# A minibinder against a Bacillales polyketide cyclase

The target is a polyketide cyclase from Bacillales.

Target sequence: MKEIISYTGIIEKPYEEVVSYLSTMPIGRITASHLPLLLTGASGSGGTLQVKGGPQLFTIYTGDEAAAIRVAYMDIDAANGHFTVFGGWWYRNDYELKPHAKGCQIRYSIGNAASPLSSWLVPLLKDYRGYKNEKRTGRMMRAFDDWVAVLGVRLHCKAYRY

Starting binder: NEDEELKEFKDAFEQIMEEAKNSSADEIQDAIDPLKMMLKNNTDLSKETREAAEEFLKKLEEEEEKKSQ

Backbone model:
Amino acid sequence: MKEIISYTGIIEKPYEEVVSYLSTMPIGRITASHLPLLLTGASGSGGTLQVKGGPQLFTIYTGDEAAAIRVAYMDIDAANGHFTVFGGWWYRNDYELKPHAKGCQIRYSIGNAASPLSSWLVPLLKDYRGYKNEKRTGRMMRAFDDWVAVLGVRLHCKAYRY
Amino acid sequence: NEDEELKEFKDAFEQIMEEAKNSSADEIQDAIDPLKMMLKNNTDLSKETREAAEEFLKKLEEEEEKKSQ
Repeated sequence: MKEIISYTGIIEKPYEEVVSYLSTMPIGRITASHLPLLLTGASGSGGTLQVKGGPQLFTIYTGDEAAAIRVAYMDIDAANGHFTVFGGWWYRNDYELKPHAKGCQIRYSIGNAASPLSSWLVPLLKDYRGYKNEKRTGRMMRAFDDWVAVLGVRLHCKAYRY
Repeated sequence: NEDEELKEFKDAFEQIMEEAKNSSADEIQDAIDPLKMMLKNNTDLSKETREAAEEFLKKLEEEEEKKSQ
């Protein structure tokens, strides 16, 4: 995978508690705010989602039941403190957790996971170019900051971008 | 503009075809499927770029078939 952007956050709770919280995936009909990990793009519309699968690999759908559209996969690897959101072609988003002196560190990254041949097409996509412009726009930095703040509220601790 | 768009696509196509010469049929299919989806979903492409991409898709499909034999 070729990394495009990354941000690091500190959650002032023990690693095991943060992993346990982020590993608790809802099943069934939910809204995006109920998910432990961020969804980007169309999922940000605020509509109803459906979560299926588990215990490690989950599939997220949107739309009505008759015309459900797959939005993303989520891989919840609690044993390794590694969570992944991906679309199945090029988009891959990793959360890598490790212990930190102040609690738990989360490294959040977005990358291009396309196969070697198909990866040449990815720079032509508007969505990819949007992520490449992150230093100028700060769009994902703000999304990450908001997510970390919510995590701090849910875990009752200090949480911030590092 | 249309000239820069076309050049960017053609440059990508050249790289894909060069690497496809040493790729398996399955690896080539991994490029075919995204290219088809991109053509289906991207209505903003110029006529020239779309035509070049469709021609390239045909060449890529021919290469995949050759590798499958």

All structures here, and the binding outcomes judged from them, are computed rather than measured.

## F13V + D30E

The F13V + D30E design is predicted to lose affinity relative to the start. On binder helix 1, F13 grazes target L121, whereas the smaller valine finds no lasting contact. On helix 2, D30 rests against target S115, but the longer glutamate only skims S115 and S118. Some packing appears elsewhere, yet binder I16 leaves target L117 and L121, and binder E8 loses its salt bridge to target R129. The starting sequence remains the working design.

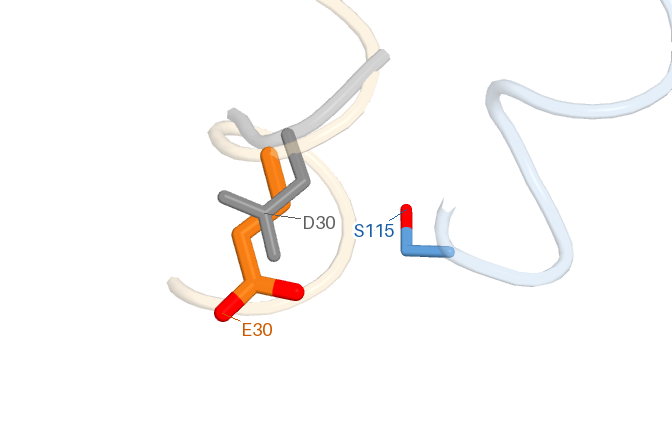
D30E beside target S115, with the old side chain in gray, the new one in orange and target residues in blue. Throughout, dashed lines are the polar contacts of just the one model drawn; a bond that most other predictions lack is treated as absent in the text.

## E19Y + I28Y + D30A

With E19Y + I28Y + D30A, binding is expected to decrease sharply relative to the working design. Binder E19, on helix 1, lies against target L117 and W120 and hydrogen bonds to the tryptophan. On helix 2, I28 brushes target L117 and D30 meets target S115. The new design cannot be placed reliably on the target, so crowding by the bulky tyrosines is only a possibility.

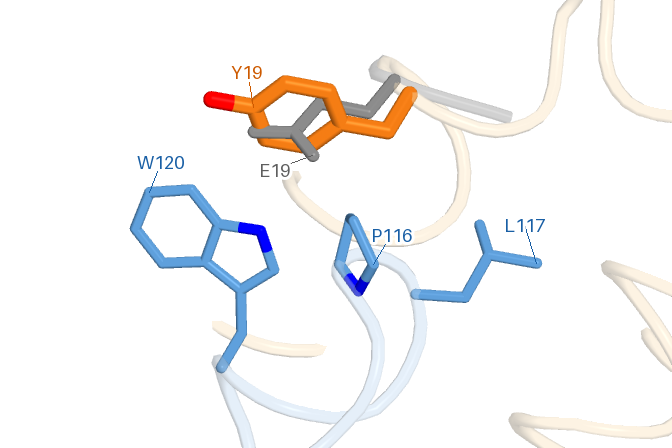
E19Y with target P116, L117 and W120.

## E8N + I16V

Per the model, binding after E8N + I16V moves steeply downward. Both swaps fall on helix 1. Asparagine lacks the charge that pairs E8 with target R129, and valine shortens a side chain nestled among target L117, W120 and L121. No dependable binding arrangement emerges, and either swap could be responsible.

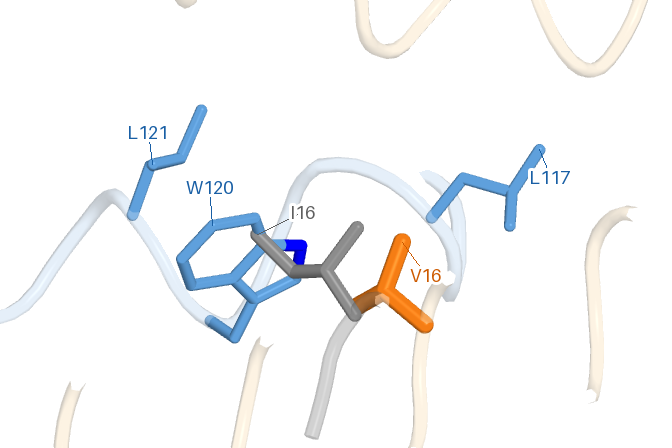
I16V with target L117, W120 and L121.

## F13R + E19Q

With F13R + E19Q, the modelled binder appears to hold the target far less tightly. Arginine puts a charge where F13 lightly met target L121, and makes no stable contact. Q19 still reaches target L117 but gives up the packing and hydrogen bond with W120. The binder also shifts, picking up contacts at target P123 and L124 while losing the salt bridge to R129.

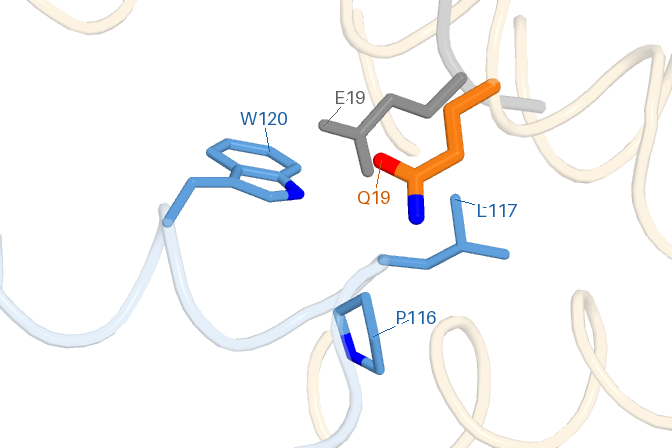
E19Q with target P116, L117 and W120.

## F13M + A20I + E27V

The F13M + A20I + E27V design probably binds much less strongly, according to the prediction. The original residues sit at the fringe of the interface, F13 near target L121, and A20 and E27 near target L117. All the replacements are hydrophobic, yet the binder finds no convincing position. Such faint original contacts do not explain the loss.

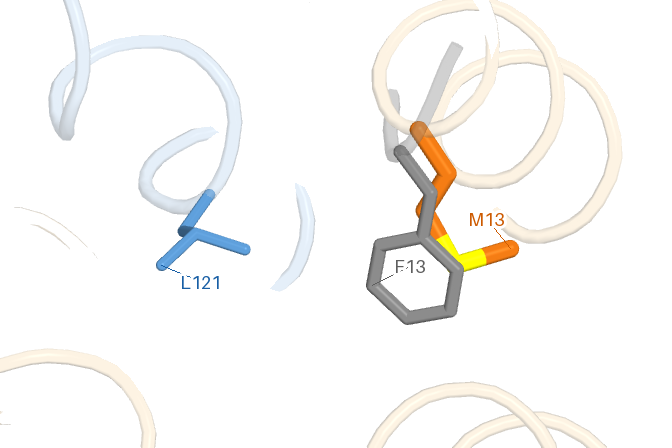
F13M beside target L121.

## E19L + S23M

Given E19L + S23M, predicted binding drops steeply. Leucine might suit the nonpolar surface of target L117 and W120, but its side chain cannot accept the hydrogen bond that E19 takes from W120. Methionine adds bulk in a binder loop, where S23 just reaches target L117. The bound arrangement is uncertain, so the missing hydrogen bond is only a plausible cause.

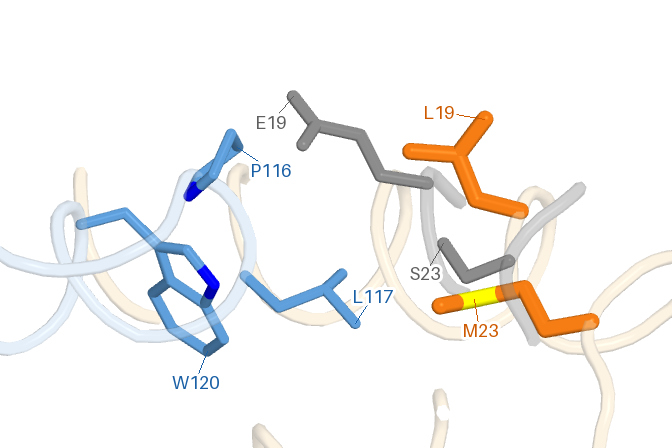
E19L + S23M with target P116, L117 and W120.

## A12I + Q15Y

The A12I + Q15Y design is predicted to lose affinity. Both helix 1 positions lie against target W120 before and after, and I12 also reaches target L124. However, binder E19 loses its packing and hydrogen bond with W120, and binder D30 leaves target S115. Larger side chains around the tryptophan may disturb a fit that is already close.

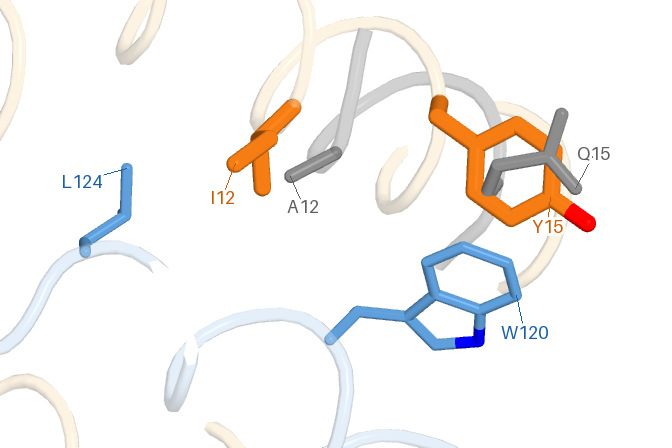
A12I + Q15Y with target W120 and L124.

## E8D + F13R + A31G

Once E8D + F13R + A31G is introduced, binding is expected to decrease greatly. Aspartate shortens the acid that reaches target R129, and arginine again brings charge near target L121. Glycine removes the methyl group that A31 sets against target L117 and S118, and may loosen helix 2. The complex is too uncertain to show which change matters.

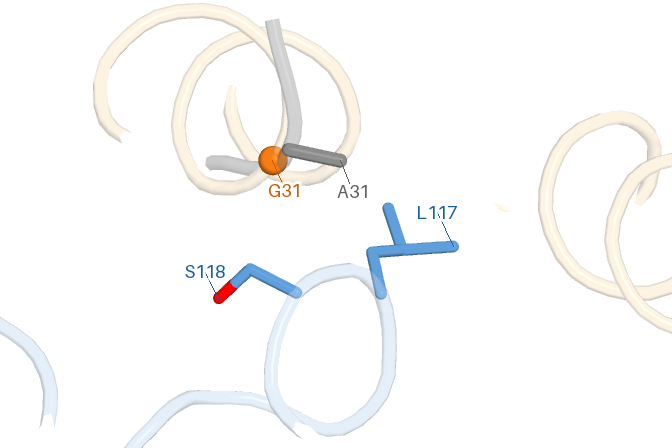
A31G with target L117 and S118.

## A12P + E19Y

Modelled binding after A12P + E19Y moves far downward. Proline, which lacks a backbone NH, tends to break helices, and here it replaces an alanine facing target W120. Tyrosine removes the carboxylate that hydrogen bonds to the same tryptophan. Either could explain why the binder no longer has a well-defined placement.

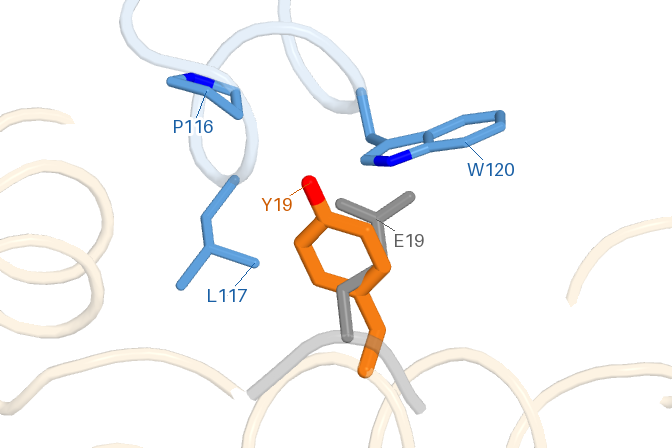
E19Y, laid onto the earlier design's pose, with target P116, L117 and W120.

## I32V + M37E

With I32V + M37E, the binder appears in the prediction to bind more tightly. Neither original helix 2 residue holds a steady contact with the target, and V32 makes none either. E37, however, forms a salt bridge with target R70 and a hydrogen bond to target W89. A carboxylate suits this pairing of a positive charge and an indole NH, so M37E is the likelier contributor, although it is not tested alone. Binder A31 loses contact with target S118. Both swaps enter the working design.

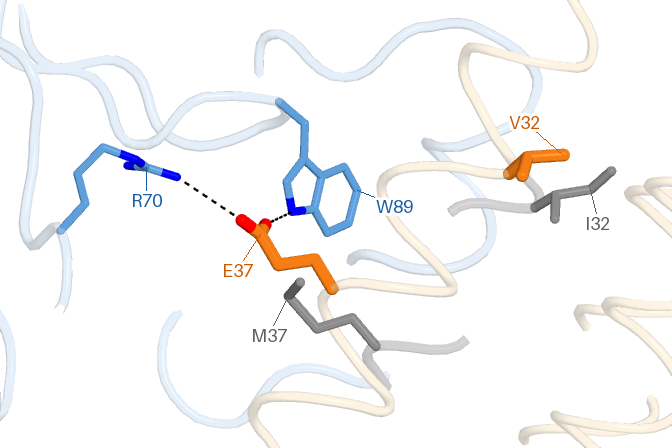
M37E + I32V with target R70 and W89.

## E8G + F9Q + E19D

The E8G + F9Q + E19D design is predicted to have far lower affinity than the new working design. Along helix 1, glycine removes the partner of target R129, polar glutamine replaces the ring lying on target L124, and aspartate shortens the reach toward target W120. No reliable complex results, perhaps because so much of this face changes together.

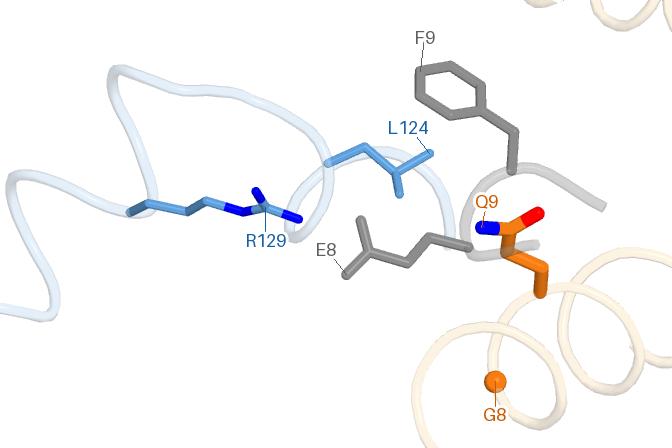
F9Q + E8G, laid onto the earlier design's pose, with target L124 and R129.

## E27M + D30N

After E27M + D30N, binding is expected to decrease markedly. Early in helix 2, E27 grazes target L117 and D30 rests on target S115. Both swaps remove a negative charge, but neither acid has a salt bridge to the target. The binder's position becomes uncertain, and the contacts offer no clear reason.

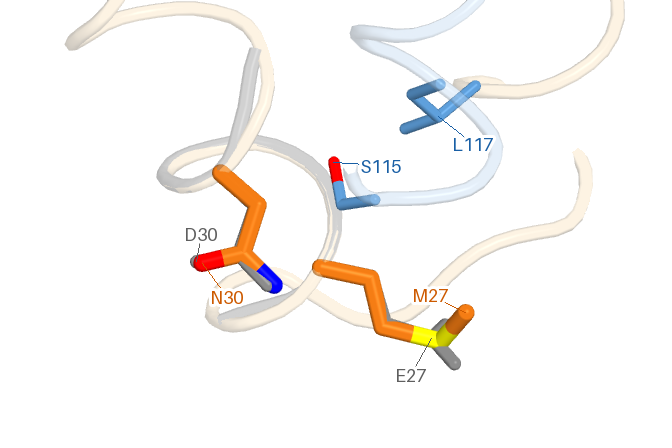
D30N + E27M, laid onto the earlier design's pose, with target S115 and L117.

## A20W + S23F + L35I

Per the model, A20W + S23F + L35I sends binding sharply downward. Large aromatic groups replace small residues bordering target L117, while a β-branched isoleucine replaces the helix 2 leucine that meets target L121. Crowding is a reasonable guess, though there is no trustworthy bound structure to confirm it.

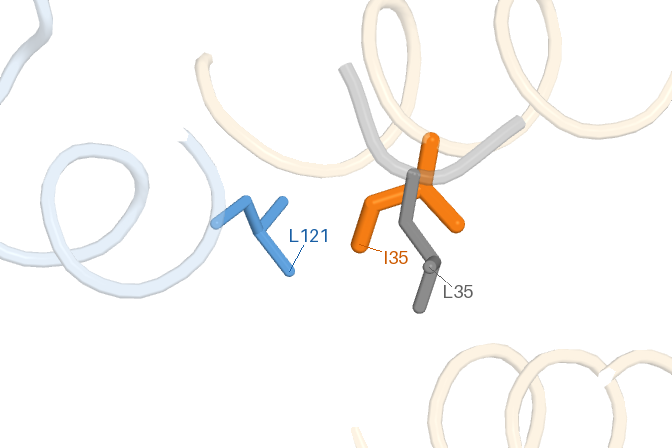
L35I, laid onto the earlier design's pose, with target L121.

## P34A + N41E

With P34A + N41E, the modelled binder appears to grip more tightly. P34 touches target W89 and S118; alanine keeps the W89 contact and generally suits a helix better. Farther along helix 2, N41 has no stable partner, but E41 forms a salt bridge with target R70 and hydrogen bonds to target W89 and the G88 backbone.

Packing also redistributes: binder F9 and F13 settle against target L121 as binder L35 leaves it, and binder E19 and D30 part from target L117 and S115, respectively. The new polar network and a more regular helix may both help. Both swaps are carried forward.

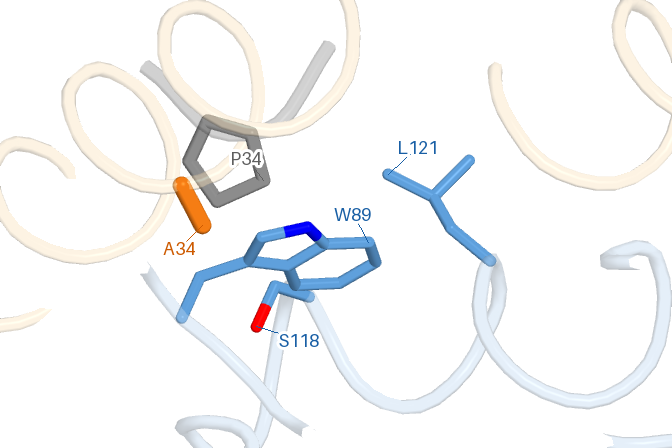
P34A with target W89, S118 and L121.

## E14D + I28V + N42T

The E14D + I28V + N42T design probably binds more strongly, as computed. Position 14 on helix 1 has no steady target contact before or after, while positions 28 and 42 on helix 2 still only skim target L117 and L125, respectively. Binder E41 gains packing against target W89, but binder M38 leaves target L121 and L125, and binder D44 loses its salt bridge to target K126. These contacts do not readily explain the gain. All three swaps join the working design.

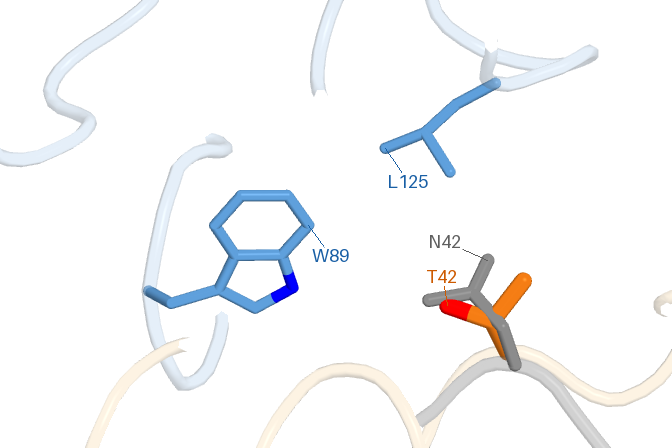
N42T with target W89 and L125.

## A20I + D44L

Given A20I + D44L, computed binding drops a long way. Like the residues they replace, I20 on helix 1 only brushes target L117, and L44 in a loop only brushes target K126. Binder M38 regains target L121 and L125, but binder E41 loses its bonds to target R70 and G88, and binder E37 also leaves G88. The restored hydrophobic packing seems a poor exchange for that network.

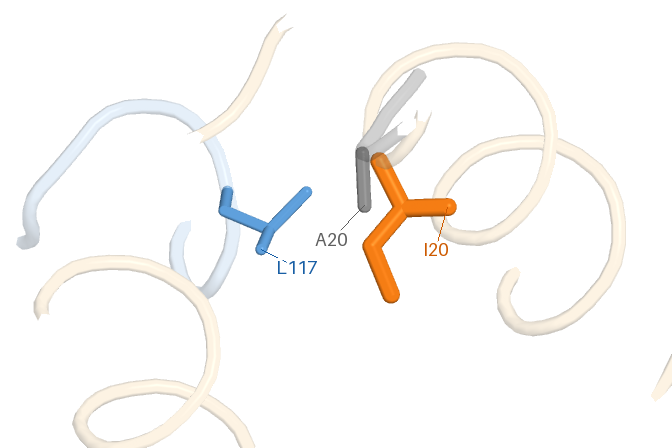
A20I beside target L117.

## A31V + K40E

The A31V + K40E design is predicted to lose much of its affinity. On helix 2, V31 adds target S118 to alanine's contact with L117, while E40 gives up the light touch of K40 on target I69. Although some earlier contacts return, binder E8, F9 and I16 lose their packing against target L124, L121 and L117, respectively. The larger valine may lever helix 1 away, but the charge reversal could also contribute. Neither swap is kept.

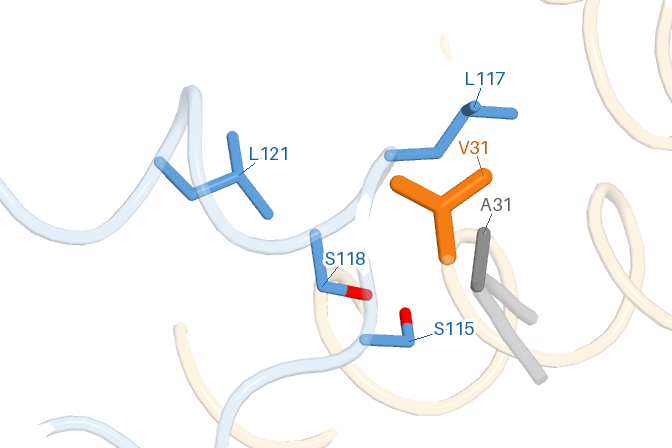
A31V with target S115, L117, S118 and L121.

## I32V + M37E + P34A + N41E + E14D + I28V + N42T

The best design combines these swaps and is predicted to bind far more strongly than the start.

Final binder: NEDEELKEFKDAFDQIMEEAKNSSADEVQDAVDALKEMLKETTDLSKETREAAEEFLKKLEEEEEKKSQ

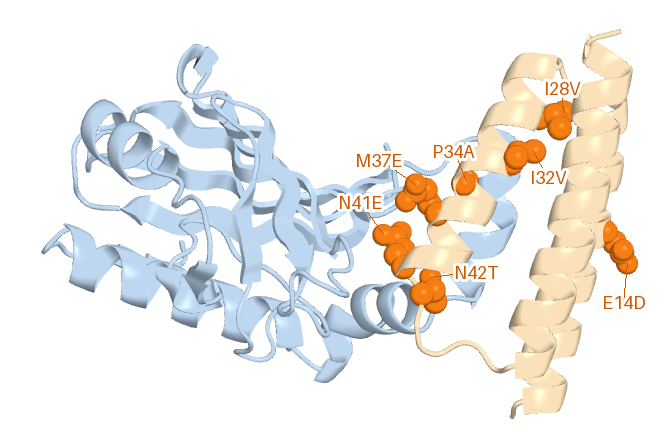
The final complex, with the target in pale blue, the binder in pale orange and side chains that differ from the start as orange spheres.

## What this target wants from a binder

The predictions favor a closely fitted, largely hydrophobic face against the target helix bearing L117, W120, L121 and L124. The binder supplies aromatic F9 and F13, aliphatic I16, and small A12 and A31. Polar binder residues complete this face: Q15 lies against target W120, E19 hydrogen bonds to it, and E8 pairs with target R129.

They also favor glutamates at binder positions 37 and 41, a helical turn apart, facing the target's loop residues R70, G88 and W89. Binder A34 and M38 add nonpolar packing against that tryptophan.

The models disfavor designs that replace binder E8, F13 or E19, add bulk around target L117 and W120, or pull the helix 2 glutamates from their partners. Because the swaps come in groups, these preferences are inferences about individual positions. Overall, predicted binding benefits from preserving the helix 1 contact face while giving nearby charged and hydrogen-bonding groups on the target a complementary partner.